# Designing a minibinder for a Bacteroidota helix-turn-helix protein

A phenylalanine juts from one of the target's helices, offering a broad, oily ring to any binder that can cover it. The target is an HTH cro/C1-type domain-containing protein from Bacteroidota, and the binder is a three-helix miniprotein of 77 residues. All structures and outcomes here are computed, with nothing measured at the bench.

Target sequence: MVTIGQTLQKLRESNGVSGSSIAKAAGLSTATYYNVERGYKEASFIVIFRICRFYEISLHEFADIVTPAELERPELTSIRFMEKRKAKLLRLLQEGTSSEGGTP

Starting binder: SSDELEKELKKEIAELGELLKKYIKNGDKFSKAEEKLANKKYRKIISLIKKIAKEDGDESSFANHFFLFFVKLDEAI

Structure prediction before any mutation:
């Protein structure tokens, strides 16, 4: 299970940013920000987006961090579920990106 | 059905993308009403993803749709 709070903590520690600095960027008190990191409070979308803007990462890059690498490793997940996930992911990406040129 | 949920999900993602374009255009600013709307759309999107994952019966379906949600938002903005 991927948690947003754990991702936010990893981002803060990796970037060497104080809790007060990132809380300010997110529009939160420092205490509330740490409660989000620890899972005591859910991050709103606007908080997530502000944090991405602060760290200068795209929403795609954030999604890569939130989705742990072990979900894509066969030895850590069922191979059958991995194959279904990959197939469904490819379908959804094709449907989402082919609004004008979806037909071959 | 799952197809109807996927259509609704696609619509909600597109609408949130339009709000985020406005945020960026306005110099990384939202009014309180715009924040509430964006957060409401996010909660709706998560609810739809949960429903789709439940209908799929697939352990990874939530993670896959959550990932794609962010990717599609990024493409829209």
């Amino acid at each position: 299970m991927v948690t947003i709070g754990q991702t936010l903590q990893k981002l803060r520690e990796s970037n060497g940013v104080s809790g007060s600095s990132i809380a300010k960027a997110a529009g939160l008190s420092t205490a509330t920000y740490y409660n989000v990191e620890r899972g005591y409070k859910e991050a709103s979308f606007i908080v997530i987006f502000r944090i991405c803007r602060f760290y200068e990462i795209s929403l795609h890059e954030f999604a890569d961090i939130v989705t742990p690498a072990e979900l894509e490793r066969p030895e850590l997940t069922s191979i059958r579920f991995m194959e279904k996930r990959k197939a469904k992911l490819l379908r959804l990406l094709q449907e989402g990106t082919s609004s004008e040129g979806g037909t071959p | 059905s799952s197809d109807e949920l996927e259509k609704e999900l696609k619509k909600e993602i597109a609408e949130l993308g339009e709000l985020l374009k406005k945020y960026i255009k306005n110099g990384d600013k939202f009014s309180k009403a715009e924040e509430k709307l964006a957060n409401k759309k996010y909660r709706k999107i998560i609810s739809l993803i949960k429903k789709i994952a439940k209908e799929d019966g697939d352990e990874s379906s939530f993670a896959n749709h959550f990932f794609l949600f962010f990717v599609k938002l990024d493409e829209a903005i």

That ring is the target's F45. Around it lie the target's hydrophobic I46, F49, L59 and A63, along with the more polar R50, R53 and H60. Each trial makes two changes to the incumbent, meaning the best design so far, and is compared with it.

1. Are I24V and F70M expected to keep, gain or lose binding? The binder's I24, in helix 1, rests on the target's F49, while F70, in helix 3, meets target F45, I48, L59, F62 and A63. The prediction is a gain, and this pair becomes the incumbent. V24 now lies against target R53, and M70 against L59, H60 and A63. The binder shifts, and its D74 gains a hydrogen bond to the backbone of target H60. Flexible methionine may let the helix settle better than a rigid ring does, though either change could be responsible.

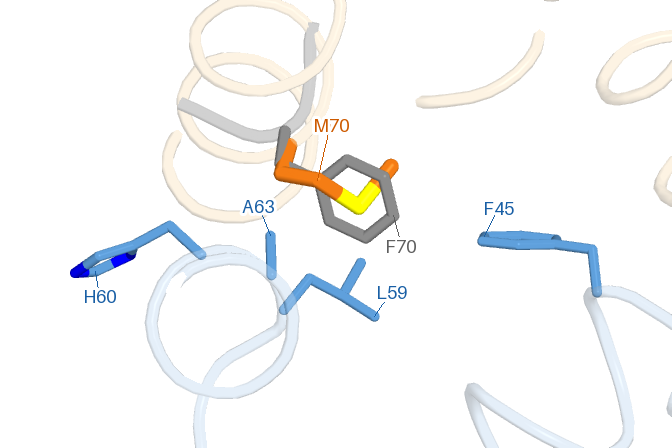
F70M near target F45, L59, H60 and A63, with the old side chain gray, the new one orange and target residues blue. Dashes in these pictures mark polar contacts in a single prediction; the text counts only contacts that most of the models share.

2. Do Y42I and S60E raise affinity? The binder's Y42, in helix 2, covers target F45, and S60, in helix 3, has no lasting contact. No, predicted affinity falls sharply. I42 still reaches F45 and E60 grazes target R85 and K88, but the binder's N39 loses its hydrogen bonds to the backbone of target F45 and I46. A short, branched side chain may be a poor substitute for the ring that helps seat helix 2.

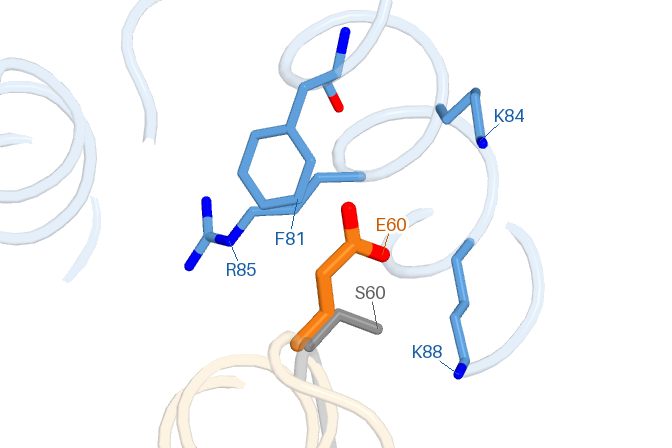
S60E with target F81, K84, R85 and K88.

3. Do Y23D and D28S improve recognition of the target? The binder's Y23, in helix 1, leans on target F49, and D28, in the following loop, forms a salt bridge with target R53. No, modelled recognition worsens. D23 still touches F49 and pairs with target R50, while S28 merely rests against R50. The new salt bridge apparently cannot repay the loss of both an aromatic ring and the old charge pair.

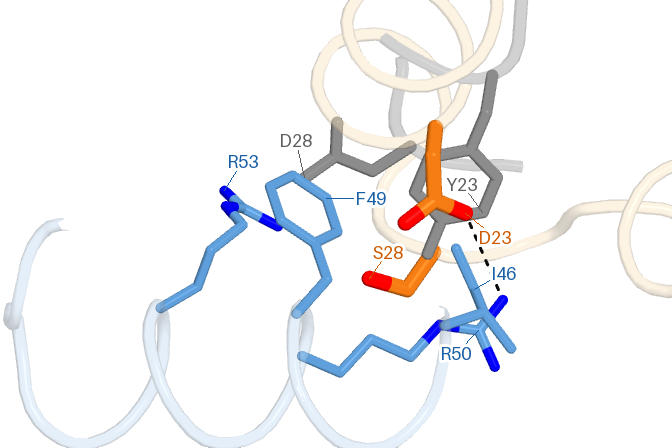
Y23D and D28S beside target I46, F49, R50 and R53.

4. Which way do I46V and M70L move affinity? The binder's own I46, in helix 2, has no steady partner on the target, while M70 touches target L59, H60 and A63. Neither way: predicted affinity is about level, and the incumbent stays. V46 makes no contact either, and L70 keeps L59 and H60 but not A63. Leucine seems an adequate stand-in, being similarly sized and hydrophobic.

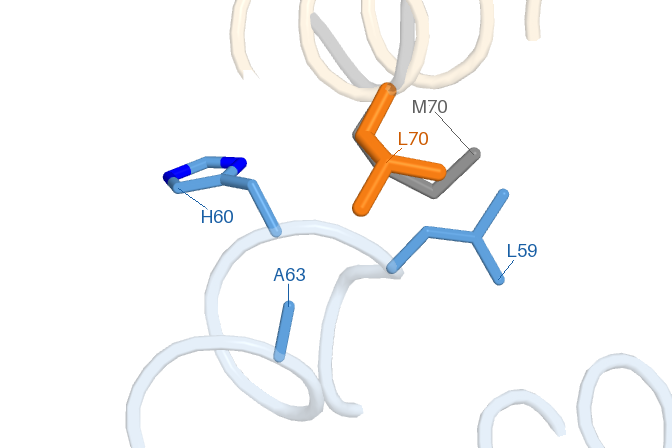
M70L against target L59, H60 and A63.

5. Should F66M and I77F keep, gain or lose binding? The binder's F66, in helix 3, sits on target A63, and its terminal I77 on target F49. They are predicted to lose a great deal. M66 has no stable contact, whereas F77 spreads over target F49, C52, R53, S58 and L59. Touching more need not mean fitting better: the larger residue may nudge the binder out of place, or the ring at 66 may be missed.

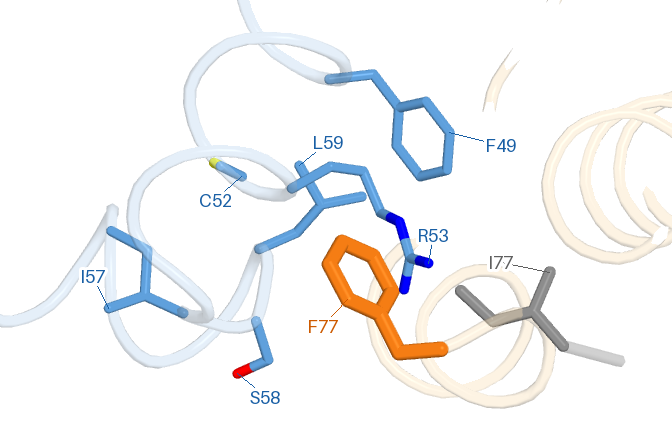
I77F among target F49, C52, R53, I57, S58 and L59.

6. Are E59N and F62N affinity-raising changes? Neither the binder's E59, in the loop before helix 3, nor its F62, within that helix, holds a steady contact with the target. No, computed affinity drops steeply. The asparagines make no contacts, yet the binder's D74 loses its hydrogen bond to the backbone of target L59. The effect looks indirect, perhaps because F62 supports the binder's fold and asparagine is polar and a poor helix former.

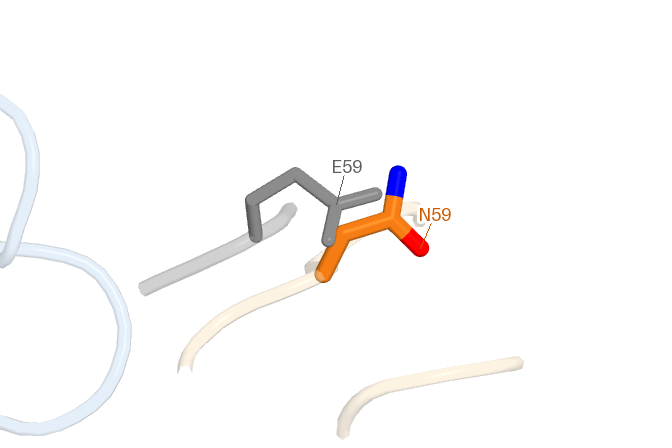
E59N, with no target residue close enough to be drawn.

7. Is the target better recognized with R43Y and A63W? The binder's R43, in helix 2, and A63, in helix 3, both lack a regular partner on the target. No, predicted recognition is essentially unaffected. Y43 brushes target E42 and S44, and W63 lies on target T67, P68 and L71. This edge of the site seems to have room for bulk without rewarding it.

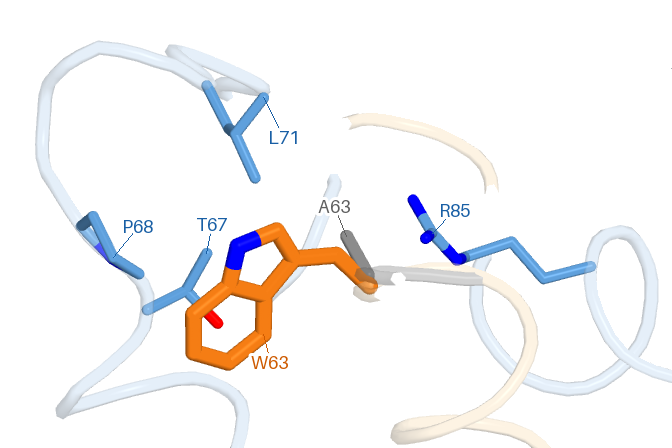
A63W near target T67, P68, L71 and R85.

8. In which direction do S47W and M70F shift affinity? The binder's S47, in helix 2, makes no steady contact, and M70 meets target L59, H60 and A63. Downward, and by a long way, in the prediction. W47 finds no partner, F70 touches only L59 and A63, and the binder's F67 also lets go of target H60. This fits the idea that a ring at 70 seats helix 3 less well, although the bulky tryptophan could contribute.

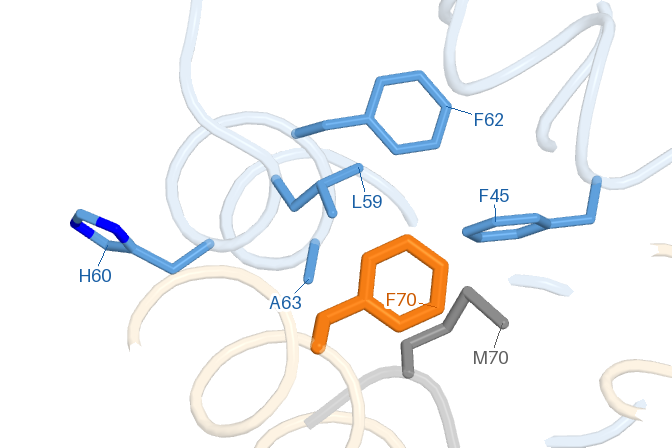
M70F with target F45, L59, H60, F62 and A63.

9. Will Y42F and E59D keep, gain or lose binding? The binder's Y42 lies on target F45, and E59 has no fixed partner. They are expected to keep it, leaving the incumbent in place. F42 still covers F45, and D59 touches target F81. Set beside Y42I, this suggests that the ring matters at 42 and the hydroxyl is dispensable.

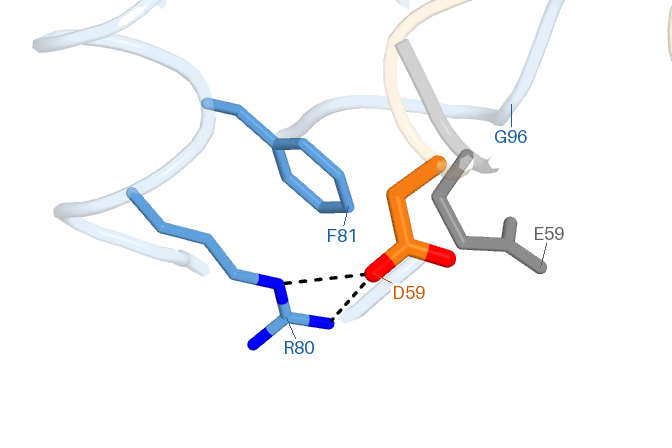
E59D near target R80, F81 and G96.

10. Does affinity gain from L20E and F62L? The binder's L20, in helix 1, spans target F45 and F49, while its F62 has no lasting hold on the target. No, predicted affinity declines. E20 retains only F49, and L62 makes no contact. A carboxylate between two phenylalanines probably pays to shed its water and gets little back, though this is also another loss in which the ring at 62 is removed.

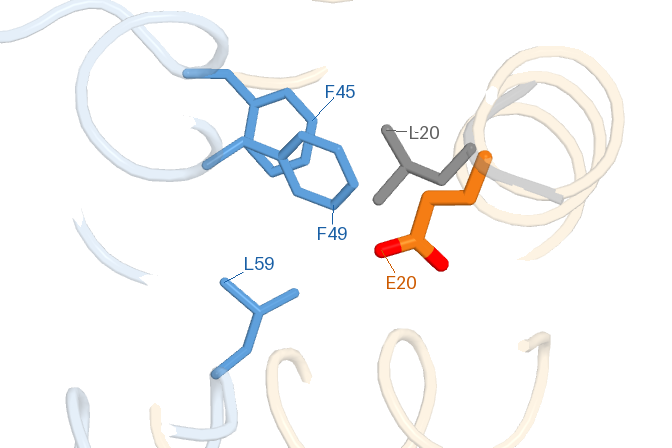
L20E beside target F45, F49 and L59.

11. Do S61T and N64S sharpen recognition? The binder's S61 and N64 sit early in helix 3, neither in steady contact with the target. No, modelled recognition stays much the same. T61 remains free and S64 only skims target K88, as might be expected of mild polar swaps outside the main interface.

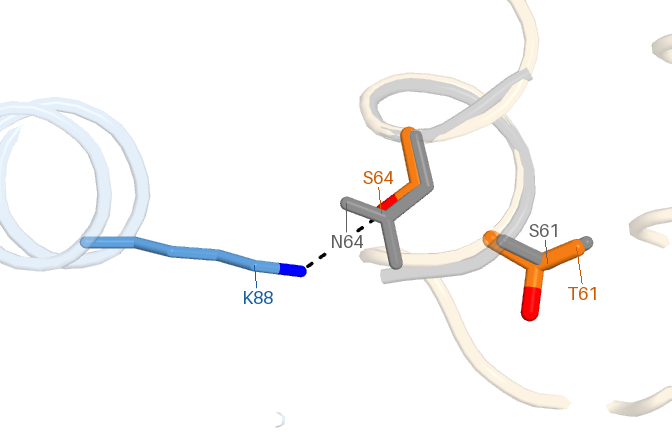
N64S and S61T with target K88.

12. Where do L16A and E59P take affinity? The binder's L16, in helix 1, presses on target F45, and E59 has no settled contact. Downward, according to the prediction. A16 still touches F45 and P59 meets target E70. The binder's L19 moves onto F45, while its E35 and A38 lose target I46. Alanine may leave a gap that the helices shift to fill, but the proline's share is not separated.

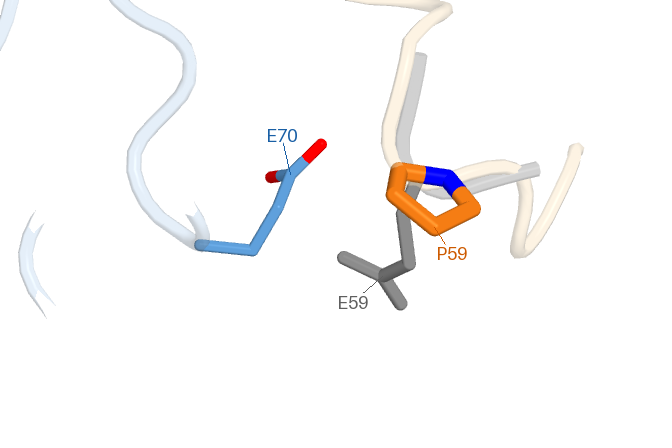
E59P next to target E70.

13. Are E59D and L73N likely to keep, gain or lose binding? The binder's E59 has no regular partner, while L73, late in helix 3, bridges target F45 and L59. They are predicted to lose heavily. Neither new residue holds a contact, and the binder adopts a different pose. Since E59D is tolerated in trial 9, the likelier cause is the polar asparagine replacing a hydrophobic anchor.

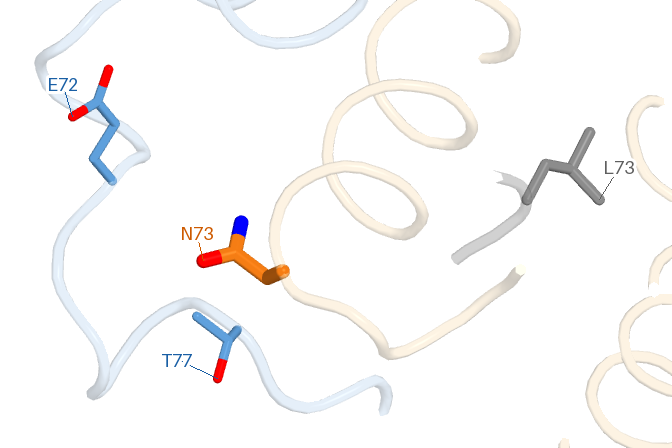
L73N with target E72 and T77.

14. Do F67Y and M70R strengthen binding? In helix 3, the binder's F67 lies on target H60 and D64, and M70 on target L59, H60 and A63. No, predicted binding is far weaker. Y67 keeps only H60 and R70 only A63, and the binder's D74 loses its hydrogen bond to the H60 side chain. Arginine's charge plausibly suits this largely hydrophobic patch badly, though the added hydroxyl at 67 may also hurt.

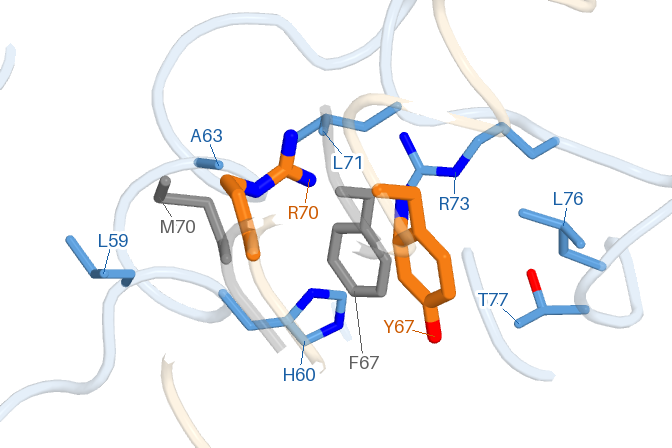
M70R and F67Y with target L59, H60, A63, L71, R73, L76 and T77.

15. Does recognition benefit from R43A and I46S? Both are helix 2 positions of the binder with no sustained target contact. No, computed recognition hardly moves. The smaller residues make no contacts either, and together with trials 4 and 7 this suggests that the interface asks little of these positions.

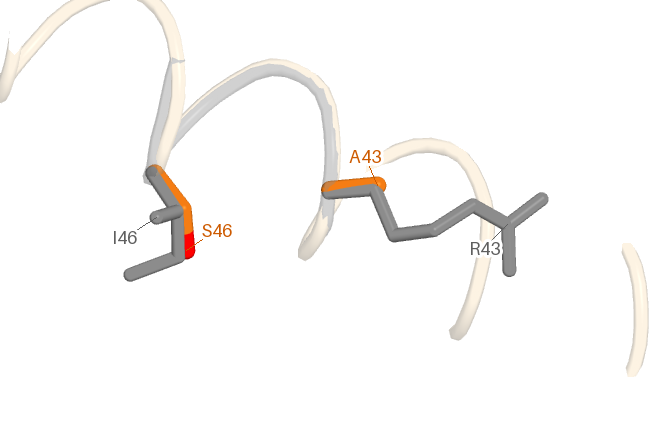
R43A and I46S, with no target residue near enough to show.

16. Which way does affinity go with S60L and S61D? These binder serines, at the start of helix 3, have no steady target partners. Neither way, as predicted affinity is about unchanged. L60 and D61 stay clear of the target, though the binder's Y23 gains a hydrogen bond to target R50. Serine appears unnecessary at 60, which hints that Y42I drives the loss in trial 2, although glutamate could behave differently from leucine.

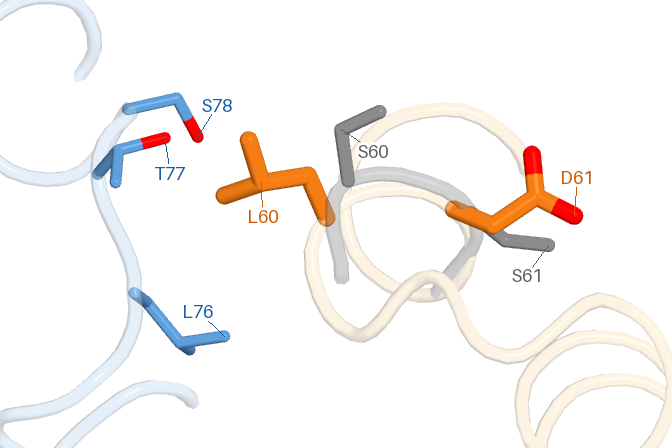
S60L and S61D with target L76, T77 and S78.

17. Are E59P and F66Y expected to keep, gain or lose binding? The binder's E59 lacks a stable contact, and F66 rests on target A63. They are predicted to gain, and the pair becomes the incumbent. P59 makes no contact, Y66 keeps A63 and adds target L71, and the binder's Y23 hydrogen-bonds to target R50. Tyrosine may extend the ring's reach while proline stiffens the loop. Neither is tested alone, and proline also appears in the loss in trial 12.

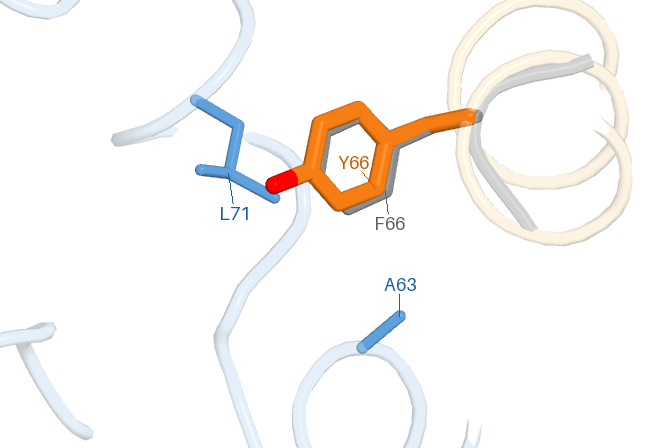
F66Y against target A63 and L71.

The best design comes from trial 17. It carries I24V, F70M, E59P and F66Y, and its predicted binding is far better than the starting binder's, with a confidently modelled interface.

Final binder: SSDELEKELKKEIAELGELLKKYVKNGDKFSKAEEKLANKKYRKIISLIKKIAKEDGDPSSFANHYFLFMVKLDEAI

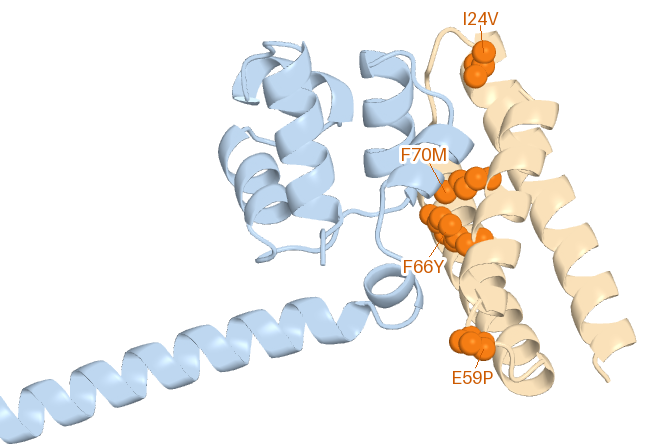
The final complex, with the target pale blue, the binder pale orange and side chains that differ from the start as orange spheres.

Because the changes come in pairs, advice on single positions is inference. The predictions favor hydrophobic cover for target F45 and F49, from leucines at binder positions 16, 20 and 73 and aromatic rings at 23 and 42. Along target L59, H60 and A63, they favor methionine or leucine at binder position 70, flanked by rings at 66 and 67, with tyrosine at 66 reaching target L71. The binder's F62, which touches target L71 and E72 in the final model, seems worth keeping.

The favored designs also retain their polar contacts: binder D28 and E35 pair with target R53 and R50, binder N39 bonds to the backbone of target F45 and I46, and binder D74 to that of target L59 and H60. Binder positions 43, 46, 61 and 64 look forgiving. The predictions argue against charged or polar residues at 20, 70 and 73, against shrinking 16, 23 or 42, and, more tentatively, against phenylalanine at 70 or 77.